# Nanobody mutations at the interface with a Treponema GyrI-like protein

The target is a GyrI-like small molecule binding domain-containing protein from Treponema.

Target sequence: MAGYDCTDKQKAETFGLSVMHIPEAEYAVVQLKGPVPDCIHQGWKYVMDTFFPEQGYRHAGTPDFEVYKEGDMYDKNYNMELWVPIIKE

Starting nanobody, numbered sequentially along the chain: EVQLQASGGGLVQAGGSLRLSCAASGSFLSIIYMAWYRQSPGKERELVAKSDGGRITYADSVKGRFTISNDAAKNTVDLQMNSLKPEDTAVYYCNALARIRLAGREVRASVWGQGTQVTVSS

Predicted complex (target, then binder):
Amino acid sequence: MAGYDCTDKQKAETFGLSVMHIPEAEYAVVQLKGPVPDCIHQGWKYVMDTFFPEQGYRHAGTPDFEVYKEGDMYDKNYNMELWVPIIKE
Amino acid sequence: EVQLQASGGGLVQAGGSLRLSCAASGSFLSIIYMAWYRQSPGKERELVAKSDGGRITYADSVKGRFTISNDAAKNTVDLQMNSLKPEDTAVYYCNALARIRLAGREVRASVWGQGTQVTVSS
Repeated sequence: MAGYDCTDKQKAETFGLSVMHIPEAEYAVVQLKGPVPDCIHQGWKYVMDTFFPEQGYRHAGTPDFEVYKEGDMYDKNYNMELWVPIIKE
Repeated sequence: EVQLQASGGGLVQAGGSLRLSCAASGSFLSIIYMAWYRQSPGKERELVAKSDGGRITYADSVKGRFTISNDAAKNTVDLQMNSLKPEDTAVYYCNALARIRLAGREVRASVWGQGTQVTVSS
């Protein structure tokens, strides 16, 4: 199962979001643009306020992840990912 | 798959004690630290206690009342909570900073488990 290009699913928001289907679980993978922790807070706000209600998902109850990449996490251009386990309501 | 299994929450009267336990299992390659956070309705999630290679940090509001302990061989972290107050009422979350295997990738991640409710009645 391959991931999806974020740009095809991105709305008029500051975040790219894709849905990744893997055998063990389904995840919303949110592309975040720094700085930390503000980008993480904004990602969750988008997921909770927009993505979940518009697409009919909820948090699946398994772990979620803040996936860090190399670079200065306090830089406004720092890139990282937020992985949220999802299940249809 | 990666799991953080938290247990030990519940309802307790003020002045009482509870012990929370969290076990990390699955595709953890190495654990850098484990921690407990809590969140009350309408408030931001806050650090309660962190165990980082034997270095222990507590929030000021819990010092002297809460004790974090870890067992690196079992990848567990416990939070002994004594002299509980109504203000300690919150959902408590186990957290780990770790290298993990996620969707076939080795990544450095902050992993968040499902919270456990602690309610302290007066």

All structures and binding effects described here are computed, so however reasonable they look, they are predictions rather than measurements.

## CDR3 at target F65, E66 and W83

The first mutant combines L102Y and V111R in the nanobody's CDR3 loop and is predicted to bind far worse than the starting design. Originally, binder L102 rests against target F65 and W83, and binder V111 also meets F65. The mutant has no reliable modelled pose. A larger, hydroxyl-bearing ring and a charged side chain may both suit this aromatic patch poorly, but their effects cannot be separated.

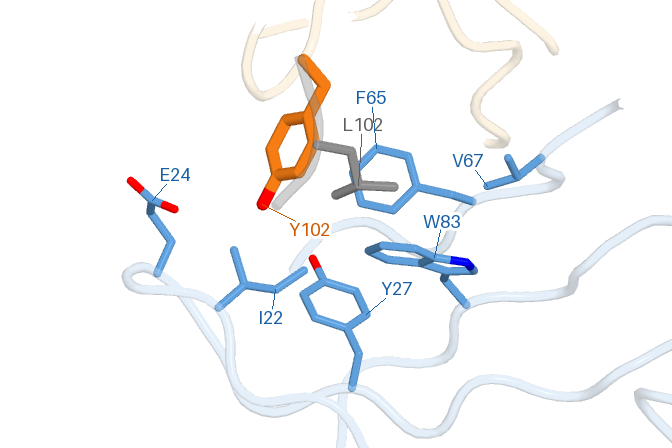
Binder L102Y near target F65 and W83, with the old side chain in gray, the new one in orange and target residues in blue. In every panel, a dashed line is a polar contact in that particular model; the text counts only contacts that most of the models share.

With L102F and S110D, predicted affinity falls sharply. Binder S110, also in CDR3, lies against target E66, pairing with it backbone to backbone and making a further hydrogen bond. Aspartate could be repelled by that glutamate, while phenylalanine could crowd the aromatic patch. Both explanations are tentative, since the mutant cannot be placed with confidence.

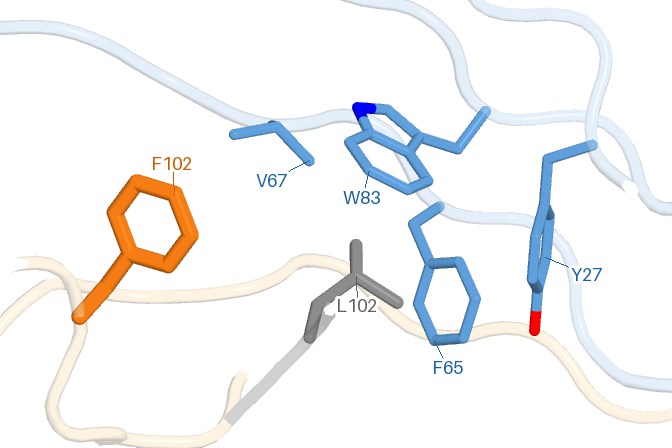
Binder L102F laid onto the starting pose, among target Y27, F65, V67 and W83.

The CDR3 mutations V107H and S110K leave predicted binding about the same, so the starting design remains the current lead. Histidine retains valine's contact with target V67, and lysine keeps the backbone pairing and packing with target E66. Despite their opposite charges, no salt bridge appears between K110 and E66. Serine's additional hydrogen bond is lost, as is a salt bridge from binder R105 to target E81, at no evident net cost.

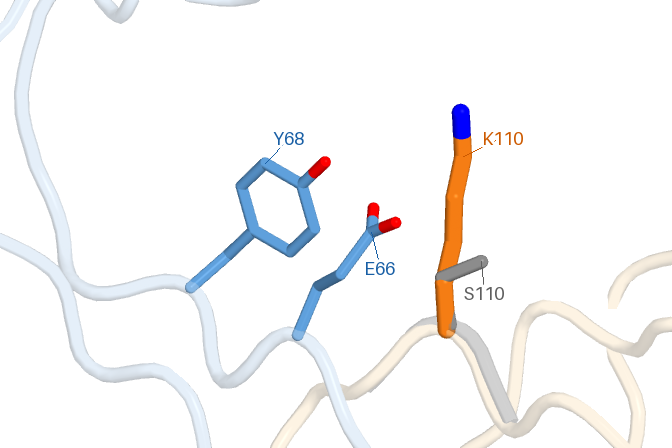
Binder S110K beside target E66 and Y68.

For L102I together with V111L, the predicted effect is strongly negative. Both positions contact target F65 in the current lead and both stay hydrophobic, yet no dependable pose emerges. Isoleucine moves the branch point toward the backbone, and leucine is longer than valine. Shape therefore seems to matter at one or both sites, beyond simple hydrophobicity.

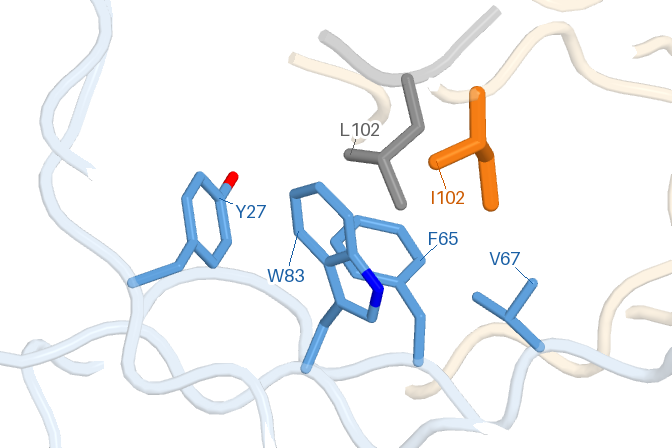
Binder L102I superimposed on the starting pose, near target F65 and W83.

The mutant carrying I100A and S110W is predicted to bind much worse. Alanine removes most of a CDR3 side chain that leans on target F65, and tryptophan puts a large ring where serine sat beside target E66. Lost packing, added bulk or both could be responsible, and the mutant's position is too uncertain to distinguish them.

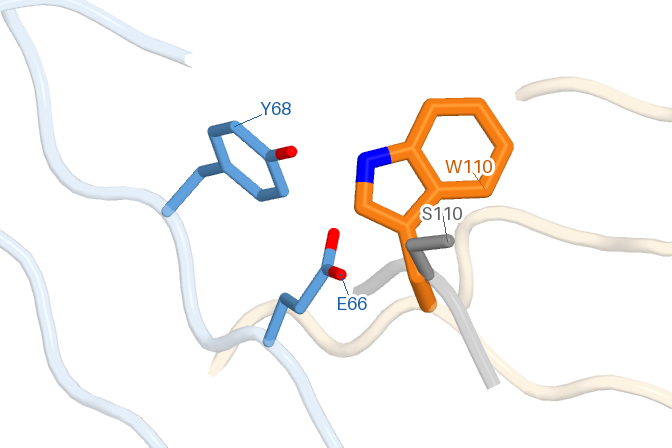
Binder S110W next to target E66 and Y68.

When L102F is made alone, predicted affinity falls steeply. Leucine's fit against target F65 and W83 gives way to a complex with no well-defined arrangement. This mutation is thus enough to account for the earlier loss alongside S110D, leaving the aspartate's own effect unknown. Aromatic rings often interact favorably, but here a rigid ring probably fits less well than leucine's smaller, branched tip.

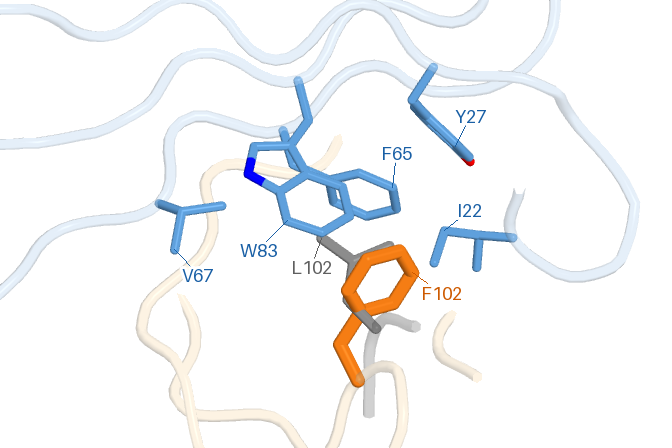
Binder L102F among target I22, Y27, F65, V67 and W83.

## CDR3 around target Y68 and E81

The CDR3 pair L97F and E106D is predicted to bind better, and this mutant becomes the current lead. Binder L97 has no persistent target contact, whereas F97 reaches the ring of target Y68. Position 106 makes no lasting contact as either acid. The added aromatic packing is the likelier source of the gain, although neither mutation is tested alone. The gain comes despite the loss of binder S110's additional hydrogen bond to target E66.

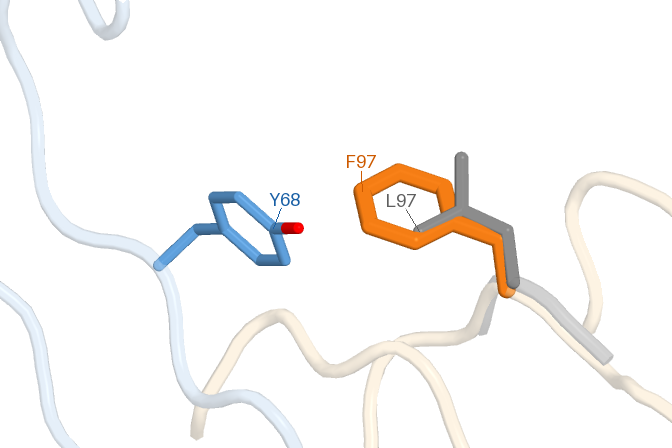
Binder L97F beside target Y68.

R105H, in CDR3, has an essentially neutral predicted effect and is not carried forward. Arginine forms a salt bridge with target E81, while the shorter, mostly uncharged histidine holds no consistent contact. The bridge appears to contribute little, perhaps because water competes well for both charges.

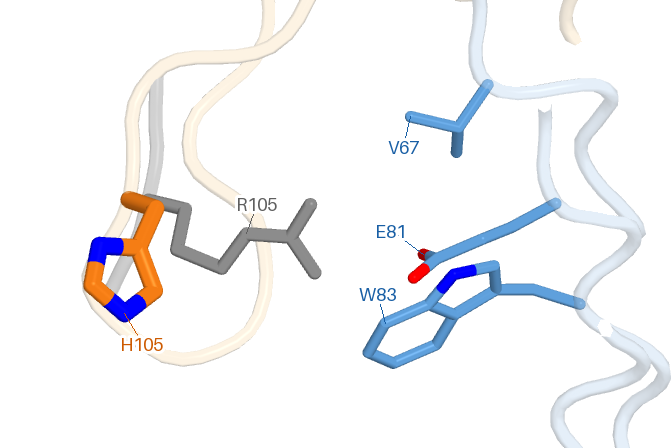
Binder R105H near target V67, E81 and W83.

Combining L102R with R108L produces a large fall in predicted affinity. In the current lead, binder L102 sits against target F65 and W83, and CDR3 residue R108 shares a backbone hydrogen bond with target Y68. The mutant yields no trustworthy pose. Leucine could in principle keep the backbone bond, so suspicion falls mainly on the charge introduced at the aromatic patch.

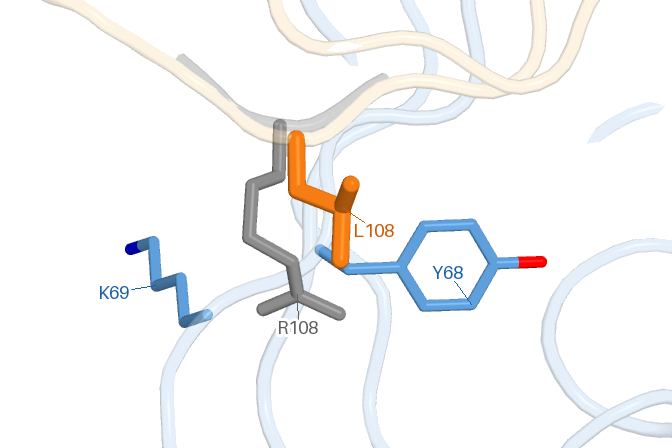
Binder R108L alongside target Y68 and K69.

The predicted effect of R108T alone is positive, and it joins L97F and E106D in the current lead. Threonine makes the same backbone hydrogen bond with target Y68 as arginine, so the contacts do not explain the gain. One possibility is that a beta-branched residue favors the extended conformation needed to pair with a target strand.

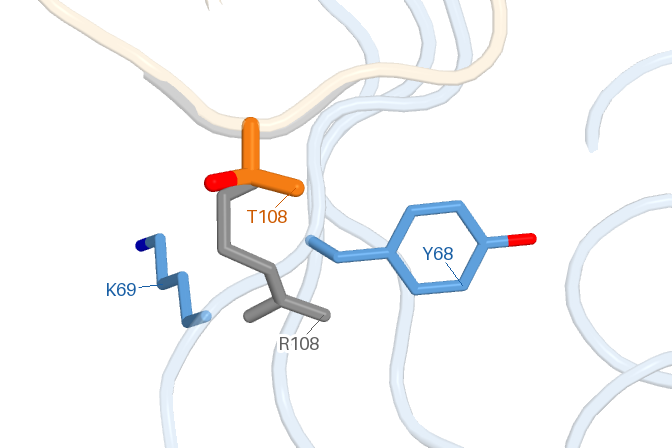
Binder R108T alongside target Y68 and K69.

## The target strand from F65 to Y68

A mutant with T108M and A109E is predicted to bind far worse. Before the change, binder T108 bonds to the backbone of target Y68 and binder A109 nestles against target V67; afterward, the binding geometry is unresolved. Glutamate may be too large and too charged for a spot beside valine, and methionine may give up threonine's preference for a strand. Either could contribute.

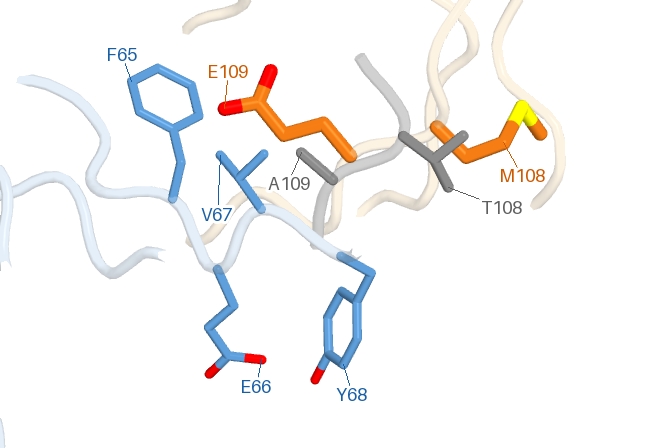
Binder T108M and A109E laid onto the current lead's pose, along target F65, E66, V67 and Y68.

F97D with L102M has a strongly negative predicted effect. Aspartate replaces the ring that meets target Y68 with a short, charged group. Methionine keeps position 102 hydrophobic but swaps the branched shape facing target F65 and W83 for a flexible chain. Both contacts may suffer, though there is no credible pose to show it, and the result does not establish how methionine would fare alone.

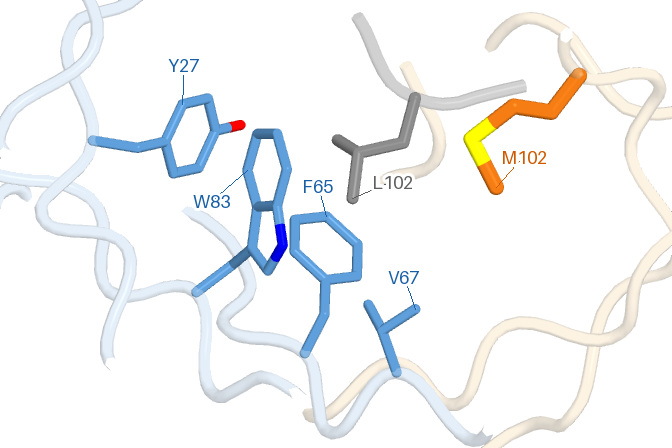
Binder L102M superimposed on the current lead's pose, near target Y27, F65, V67 and W83.

With S110W as the only mutation, predicted affinity falls a long way. Tryptophan preserves the backbone bond and packing with target E66 and adds contact with target Y68, which binder T108 now also presses against. These contacts do not account for the loss. The bulky ring may strain the paired strands, and the result shows that extra contact need not improve predicted binding.

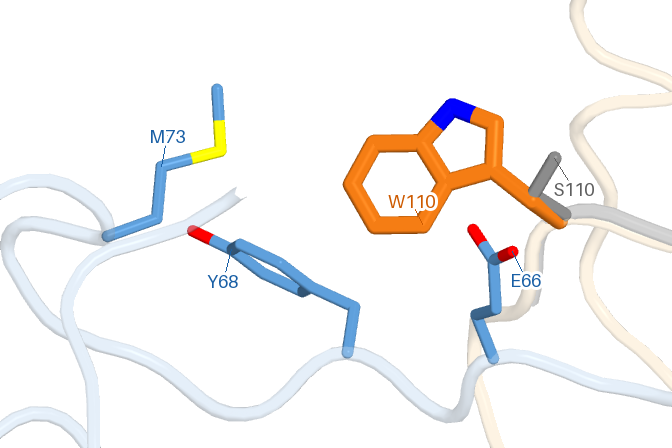
Binder S110W with target E66, Y68 and M73.

## CDR3 near target E24, Y27 and W83

Predicted affinity rises with the CDR3 mutations A103K and S110A, and both enter the current lead. Binder A103 touches target I22 and W83. Lysine gives up I22 but lies along target Y27 and W83, forms a salt bridge with target E24 and hydrogen-bonds to the backbone of target A25. Its hydrocarbon stem suits the rings, and its charged tip suits the polar loop. Binder A110 keeps serine's backbone pairing and packing with target E66. The new contacts point to lysine as the cause, but the mutant does not isolate it.

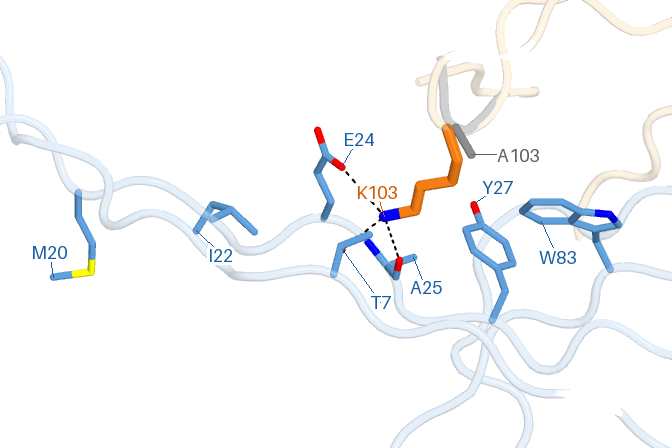
Binder A103K among target I22, E24, A25, Y27 and W83.

Introducing L102R and R105L gives a mutant predicted to bind much worse. In the current lead, binder L102 contacts target Y27 as well as F65 and W83, and binder R105 pairs with target E81. No convincing placement is found for the mutant. Because R105H removed that salt bridge with little effect, arginine within the aromatic cluster is the more probable cause.

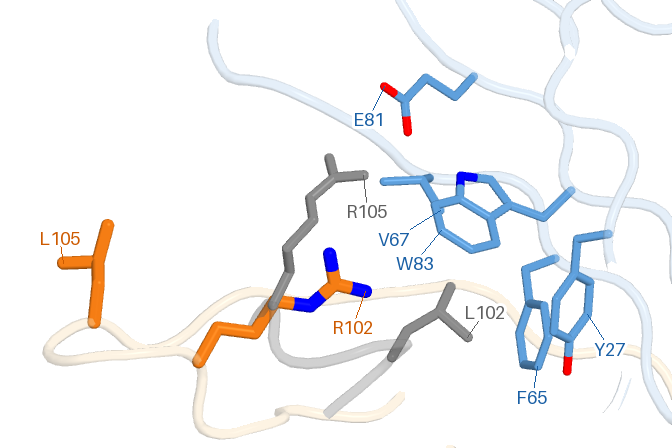
Binder R105L and L102R laid onto the current lead's pose, near target Y27, F65, E81 and W83.

K103A and T108R restore two starting residues, and the predicted effect is negative. Alanine returns to target I22 and keeps W83, but loses lysine's interactions with target E24, A25 and Y27. Arginine retains the backbone bond to target Y68. The result is consistent with a useful role for K103, although reversing the favorable R108T could also explain it.

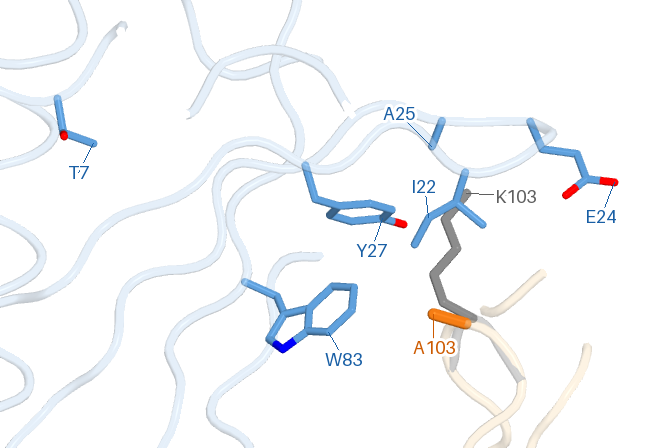
Binder K103A among target I22, E24, A25, Y27 and W83.

## The interface as a whole

The best design overall carries L97F, A103K, E106D, R108T and S110A. It is predicted to bind far better than the starting nanobody, and its interface is modelled with confidence.

Final sequence: EVQLQASGGGLVQAGGSLRLSCAASGSFLSIIYMAWYRQSPGKERELVAKSDGGRITYADSVKGRFTISNDAAKNTVDLQMNSLKPEDTAVYYCNAFARIRLKGRDVTAAVWGQGTQVTVSS

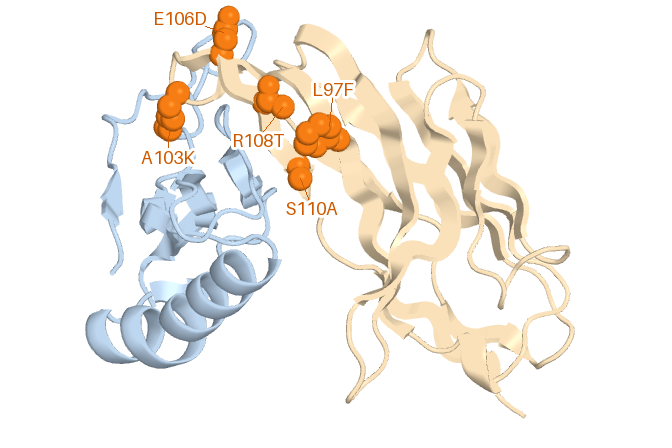
The final complex, with the target in pale blue, the binder in pale orange and side chains that differ from the start as orange spheres.

The predictions favor a binder that runs alongside the target strand from D64 to Y68. Binder positions 108, 110 and 112 pair through their backbones with target Y68, E66 and D64, respectively, and framework residue W112 also touches and hydrogen-bonds to E66. Threonine is preferred to arginine at 108. A small residue, alanine or serine, suits 110, where lysine also appears tolerated.

Hydrophobic side chains carry much of the remaining interface. Binder V2, I100, L102 and V111 gather around target F65, while binder V107 and A109 cover target V67. Leucine at 102 is the clearest preference: every mutant replacing it is predicted to bind far worse, although only phenylalanine is tested alone. Around this core, the predictions favor an aromatic ring at 97 facing target Y68 and a lysine at 103 reaching past target W83 and Y27 to E24, both inferred from paired mutations. The salt bridge from binder 105 to target E81 seems dispensable.

The predictions argue most directly against phenylalanine at 102 and tryptophan at 110. Less directly, they discourage charge at 97, 102, 109 or 111, shortening I100, and assuming that one hydrophobic side chain can stand in for another against target F65.